Designing a minibinder against a DUF2267 protein

The surface covered by the binder is a mostly helical patch on a DUF2267 domain-containing protein from Desulfocurvibacter africanus, with hydrophobic side chains, scattered charges and an adjoining loop. The binder has 68 residues in three helices. All structures and outcomes here are computed predictions, and none has been checked in the laboratory.

Target: MSKISPFEQALINSMDWMREVQEELDLDEQNTYECLRAVLQALRDRLPVAEAATLGGKLPMVVRGIFYGGWTPARSVDVSGEDFLGDVANMLQNADGLEADPEQVARSVLRVLGRRLPKPDLDLIAEASPAMIRELLAA

Starting binder: DYEELKERLVEKFAPKFGLSPSFMRRLIEAMFEAAAARAALASGSDPRSPAPRRAGRRSLRELMEQAA

Co-folded model of the target and the binder:
């Protein structure tokens, strides 16, 4: 039995996802992690609970853990899409030494998400998203 | 226990992925978050409740033990 364990496979799948984002951003792994967290959590907070849970179930395990971190789904999501990049910027400012354009960060993370999510799931998420995020997912 | 198992997996897998031990630890800790949230969502409970996380922690622990 020389198969890769399910634990190691979950790491491999997550790293493939994160490495793709890292290559687009040209950042080290710690800063890539922070960018991923900023965008995914800002997106999560702007989705209805059911759609956010559906998206989380489609993410590799590490990325899923990032997406769910600190989530309070019982609170109704009542933030405008216009604050999305502002929230991303605020989260990036909290990361030491990270200087990255929030719009470029969001575009890169969402582009990778769009490439890796099955089309029906991507359509579901886009339809549930505020217009700005929907446009970024379509790019 | 949980912390000992986590540190063994950090030691085993950080070099395999070419990552620092601290970054591998972040990755493994994120996997714990996913497992805890999955258990809460599967039970239909509020993810903020500590009670629903038991099932998810068990499943992840089993995977970790197999990999160690």

Each step makes mutations in the best binder so far, called the current lead.

1. Problem: What follows from arginine in place of Lys16, isoleucine in place of Arg26 and leucine in place of Ala67? Solution: The variant scores below the starting design. Arg16 keeps the salt bridge to target Glu8 and Leu67 gains contacts, but Ile26 cannot hydrogen-bond to target Gln30 or pair with Glu34. Those losses, with reduced packing elsewhere, may outweigh the gain.

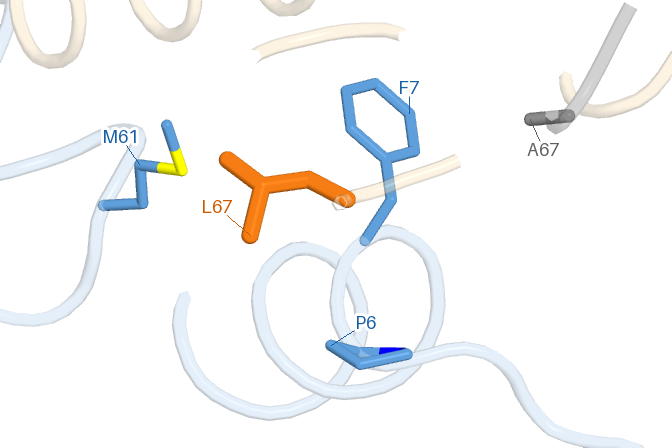
Leucine in place of Ala67 near target Pro6, Phe7 and Met61, with the old binder laid onto the new pose (old side chain gray, new orange, target residues blue). Here and below, any dashes link polar atoms that lie close in one sampled model; the description keeps to bonds found in a majority of the models.

2. Problem: How does the binder fare with glutamate in place of Phe23, tyrosine in place of Met24 and valine in place of Met31? Solution: It scores far below the current lead, and the model cannot place it reliably. The original residues cover target Phe7, Leu11, Tyr33, Met61 and Val62, so disrupted hydrophobic packing is a plausible cause.

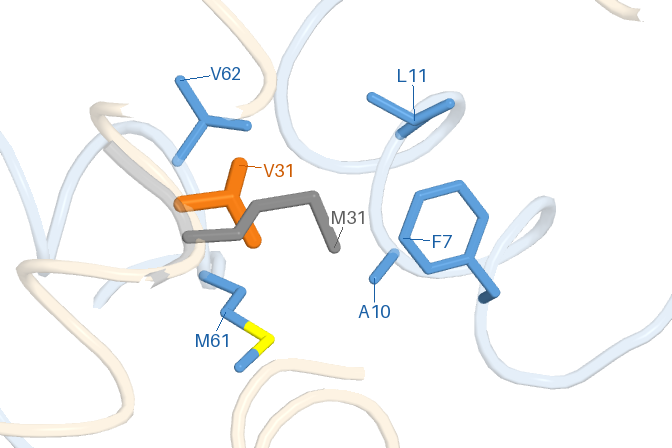
Valine in place of Met31, laid onto the earlier pose, near target Phe7, Leu11, Met61 and Val62.

3. Problem: What about tryptophan in place of both Ala34 and Gln66? Solution: A much weaker binder is expected. Both rings reach target Met61, but position 34 leaves target Arg64, and contacts with target Pro6, Val62 and Gly65 disappear. The added bulk may hold the second helix away.

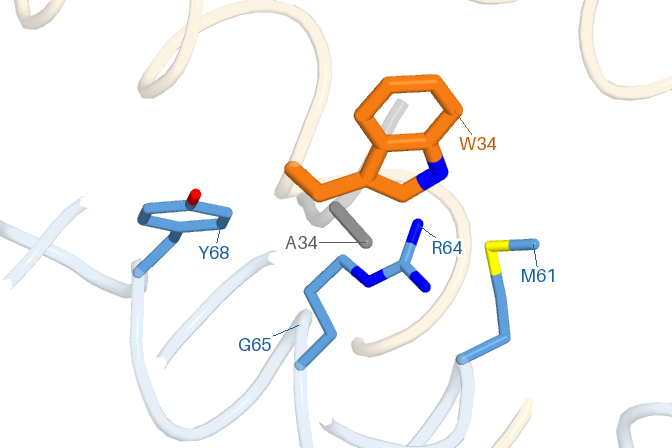
Tryptophan in place of Ala34 beside target Met61, Arg64 and Gly65.

4. Problem: What comes of valine in place of Phe17, glutamine in place of Glu33 and threonine in place of Ala35? Solution: The design scores far below the current lead. Phe17 spans target Leu11, Ile12 and Met15, whereas the shorter valine reaches only Met15, probably leaving a gap. Gln33 merely grazes the target, and Thr35 makes no lasting contact.

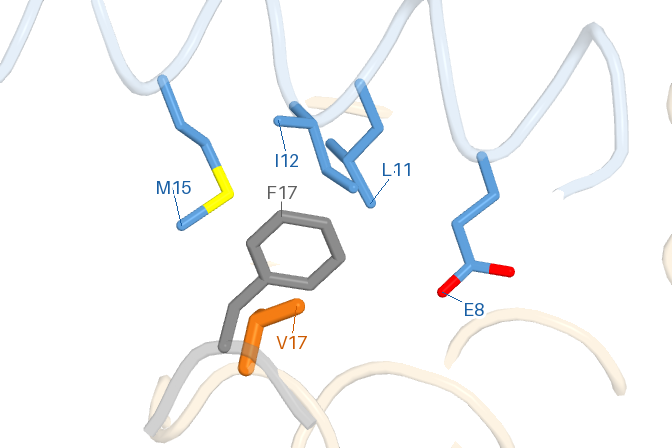
Valine in place of Phe17 facing target Leu11, Ile12 and Met15.

5. Problem: What happens with valine in place of Glu33 and glutamine in place of Leu41? Solution: The variant scores about level with the current lead, which stays. Val33 picks up target Tyr68 as position 41 lets go of it, so the changes may cancel.

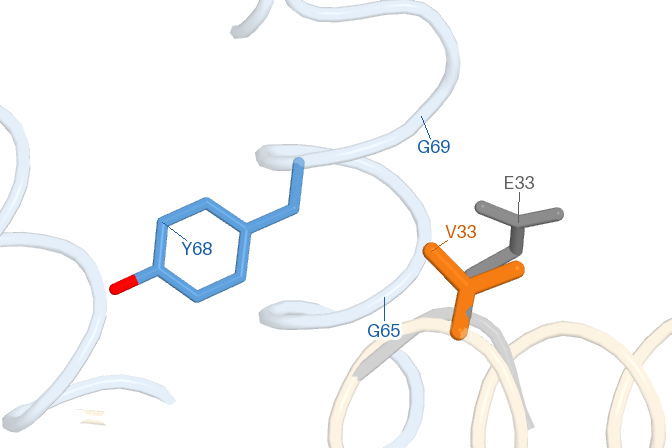
Valine in place of Glu33 near target Gly65 and Tyr68.

6. Problem: What is the effect of glutamine in place of Lys16 and serine in place of Glu33? Solution: Predicted binding is essentially unchanged, and neither mutation is kept. A hydrogen bond replaces the salt bridge to target Glu8, while Ser33 only brushes target Gly65. Neither original charge seems essential.

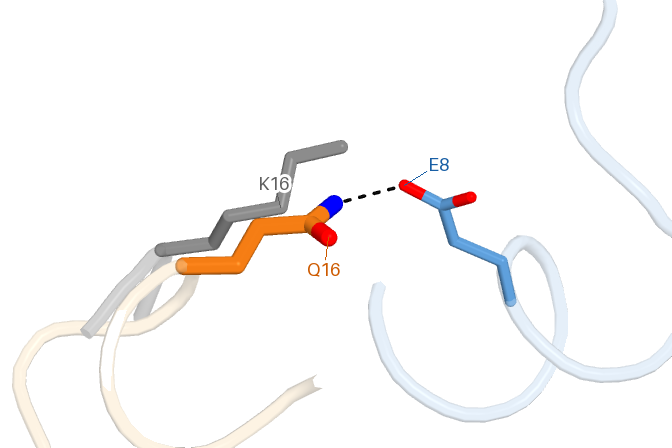
Glutamine in place of Lys16 beside target Glu8.

7. Problem: How does the design respond to glycine in place of Asp1, glutamine in place of Arg48 and methionine in place of Leu63? Solution: It scores above the current lead and replaces it. Gln48 hydrogen-bonds to the backbone of target Trp71, which arginine only skims. Flexible Met63 extends the packing from target Pro6 to Phe7. Either could help, while position 1 stays clear of the target.

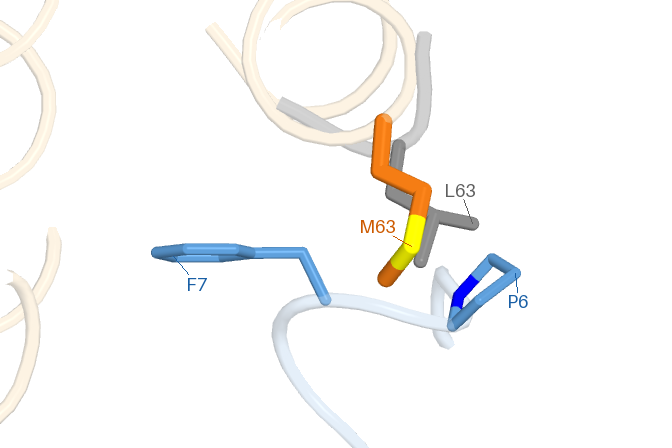
Methionine in place of Leu63 against target Pro6 and Phe7.

8. Problem: What results from leucine in place of Phe23, phenylalanine in place of Leu27 and glutamate in place of Gln48? Solution: This is expected to be a weaker binder. Leu23 keeps the same partners, but Phe27 loses target Leu11 and Tyr33. Glu48 forfeits the bond to target Trp71, perhaps because it lacks glutamine's hydrogen-bond donor.

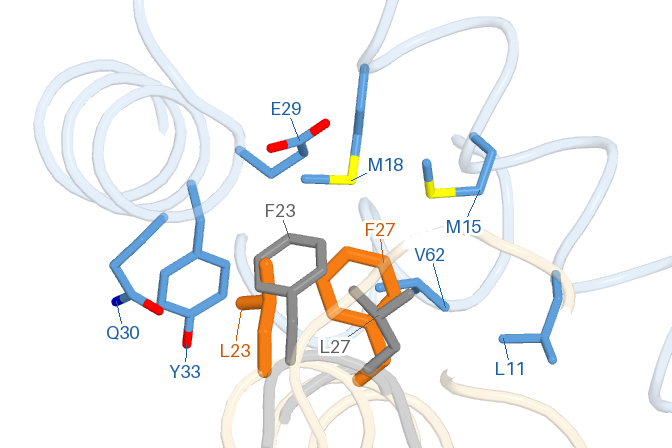
Leucine in place of Phe23 and phenylalanine in place of Leu27, with target Leu11, Met18 and Tyr33.

9. Problem: What about lysine in place of Phe17 and aspartate in place of Glu33? Solution: The pair scores far below the current lead. Lys17 gains a salt bridge to target Glu8 but loses Ile12, and the shorter Asp33 drops target Tyr68 and Gly69. As in step 4, removing the ring from a hydrophobic patch looks costly.

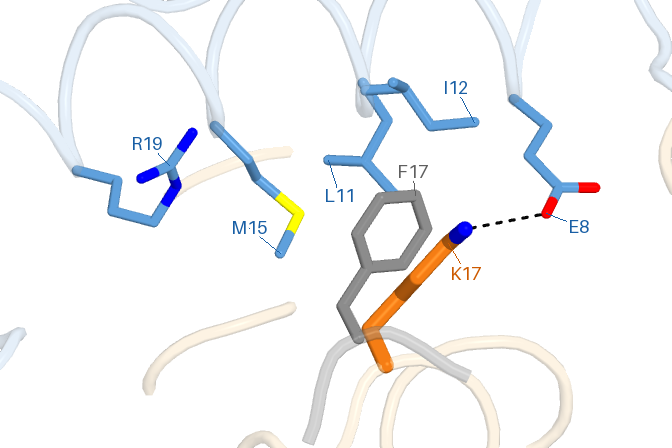
Lysine in place of Phe17 near target Glu8, Leu11, Ile12 and Met15.

10. Problem: What follows from methionine in place of Phe23, tyrosine in place of Ile28 and alanine in place of Pro47? Solution: A weaker binder is expected. Met23 retains its partners, and Tyr28 gains target Leu11 as binder Leu27 loses it. Ala47 gives up proline's packing against target Trp71 and Pro73, possibly loosening the binder's loop.

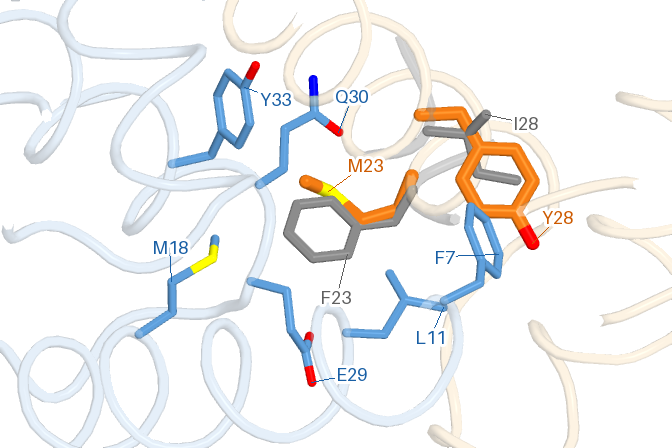
Methionine in place of Phe23 and tyrosine in place of Ile28, with target Phe7, Leu11 and Tyr33.

11. Problem: What happens with proline in place of Lys16 and arginine in place of Leu27? Solution: The variant scores far below the current lead, with no trustworthy bound structure. Proline may distort the first helix, and arginine would push a charge among target Leu11, Met15, Met18 and Val62.

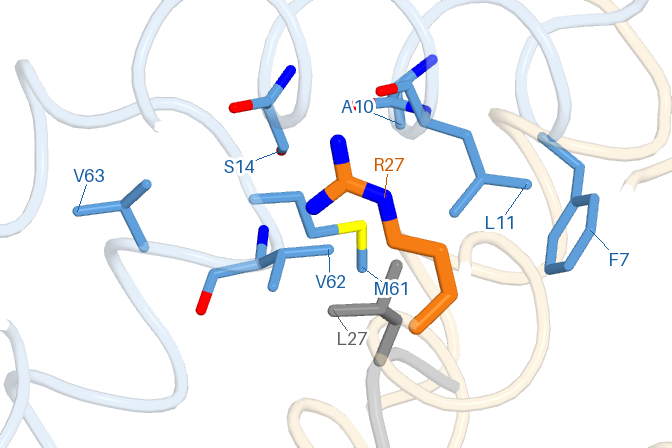
Arginine in place of Leu27, laid onto the earlier pose, near target Phe7, Leu11 and Val62.

12. Problem: What comes of glutamate in place of Arg38 and alanine in place of Ser43? Solution: This is expected to be a stronger binder, and it becomes the current lead. Arg38 sits near the equally positive target Arg64, whereas Glu38 forms a salt bridge with it and rests on target Tyr68. Position 43 makes no lasting contact, so the charge reversal is the likelier cause.

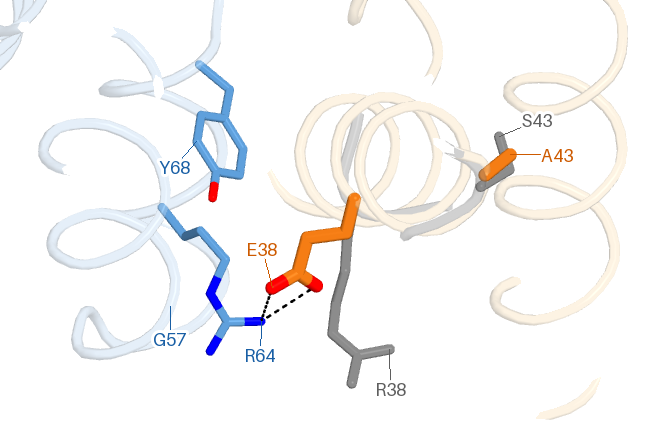
Glutamate in place of Arg38 and alanine in place of Ser43, with target Arg64 and Tyr68.

13. Problem: How does the binder fare with arginine in place of Phe23 and glutamine in place of Arg26? Solution: It scores below the current lead. Arg23 hydrogen-bonds to target Gln30 but abandons Glu29 and Tyr33. Gln26 stays on target Tyr33 without arginine's polar bonds, and binder Leu27 loses some packing.

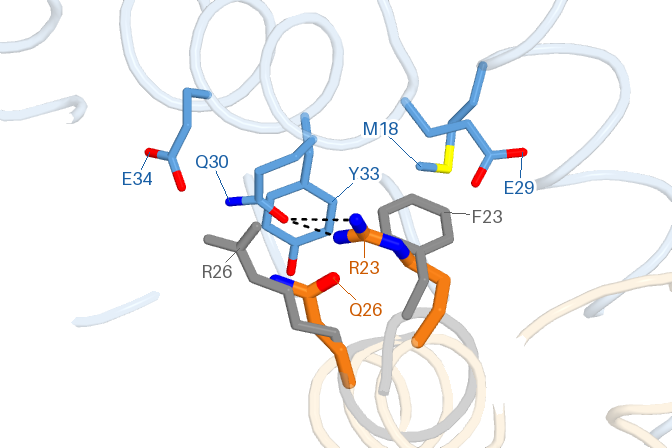
Arginine in place of Phe23 and glutamine in place of Arg26, near target Glu29, Gln30 and Tyr33.

14. Problem: What is the effect of glutamate in place of both Phe13 and Ala42? Solution: The binder is expected to be weaker. Glu13 loses target Phe7 and brings a negative charge close to target Glu8, probably a repulsive pairing. Glu42 stays off the interface, though binder Pro47 loses its contacts.

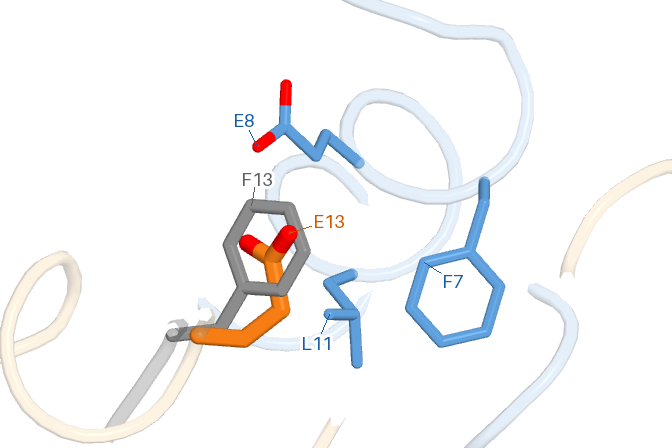
Glutamate in place of Phe13 beside target Phe7, Glu8 and Leu11.

15. Problem: What results from glutamine in place of Arg26 and alanine in place of Pro52? Solution: The design scores above the current lead, and both mutations carry forward. Gln26 keeps target Gln30 and Tyr33, giving up the salt bridge to Glu34 but escaping the like charge of Arg37. Ala52 is off the interface but might steady the third helix. Step 13 shares this glutamine, which suggests that Arg23 causes the setback there.

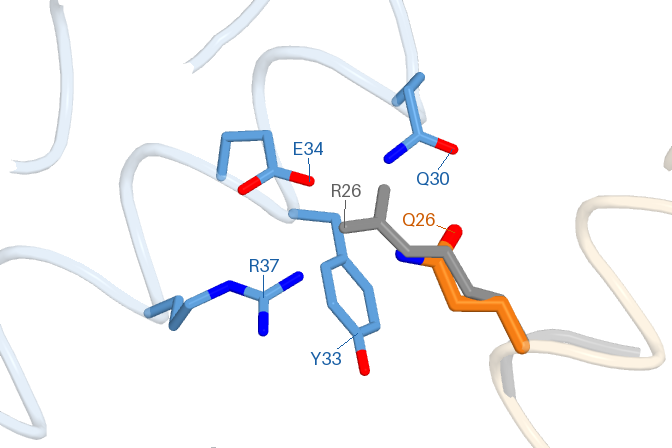
Glutamine in place of Arg26 among target Gln30, Tyr33, Glu34 and Arg37.

16. Problem: What about methionine in place of Phe13 and glutamine in place of Lys16? Solution: The two designs score much alike, so the current lead stays. Met13 preserves the packing on target Phe7, Glu8 and Leu11. Gln16 hardly reaches Glu8, again suggesting that this salt bridge is dispensable.

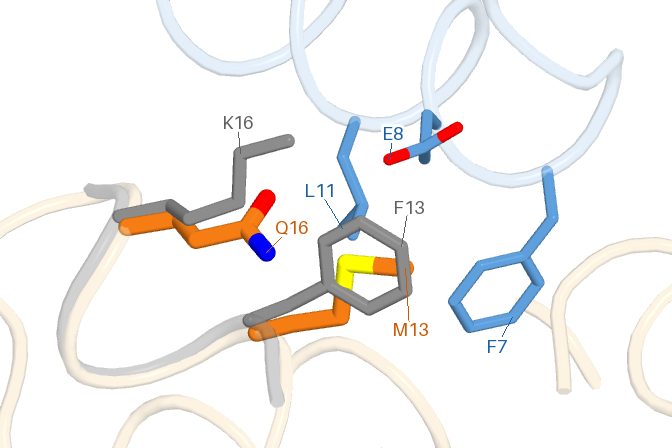
Methionine in place of Phe13 and glutamine in place of Lys16, with target Phe7, Glu8 and Leu11.

17. Problem: What follows from tryptophan in place of Phe17 and phenylalanine in place of both Leu19 and Met31? Solution: A far weaker binder is expected. Phe19 keeps its partners, but Trp17 loses target Met15 and Phe31 loses target Phe7 and Val62. Binder Leu9, Phe13 and Met24 also shed contacts, as though the larger rings pry the surfaces apart.

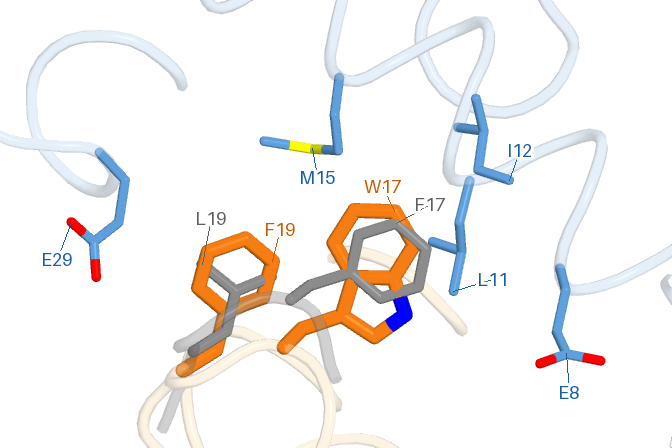
Tryptophan in place of Phe17 and phenylalanine in place of Leu19, near target Leu11, Ile12, Met15 and Glu29.

The best design, from step 15, combines the mutations of steps 7, 12 and 15. It scores far above the starting binder, and its interface is predicted with confidence.

Final binder: GYEELKERLVEKFAPKFGLSPSFMRQLIEAMFEAAAAEAALAAGSDPQSPAARRAGRRSLREMMEQAA

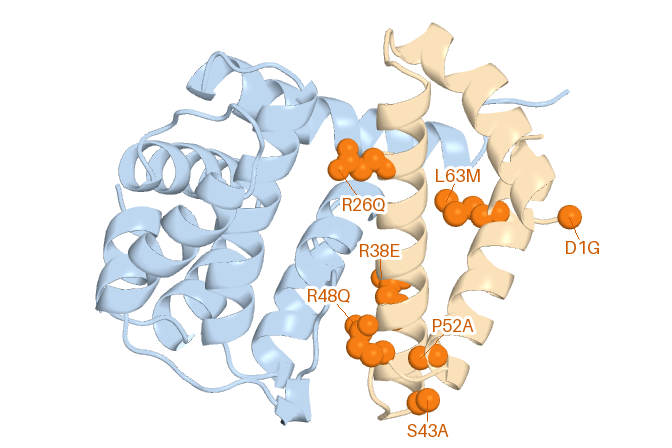
The final complex, with the target pale blue, the binder pale orange and side chains that differ from the start as orange spheres.

What does this target want? Because mutations come in groups, preferences at single positions are inferences. The predictions favor closely fitted hydrophobic side chains over target Phe7, Leu11, Met15, Tyr33, Met61 and Val62. Binder Phe17, Phe23, Leu27 and Met31 supply them, supported by phenylalanine or methionine at 13 and methionine at 63, with small Ala34 letting the helix sit close.

Around the edge, the predictions favor glutamate at binder position 38 facing target Arg64, glutamine at 26 facing target Gln30, and Pro47 and Gln48 against the target's Trp71 loop. Binder positions 16 and 33 accept some substitutions. They disfavor charges in the hydrophobic patch, like charges near target Glu8, Arg37 or Arg64, proline within the first helix, and oversized rings where the fit is already snug.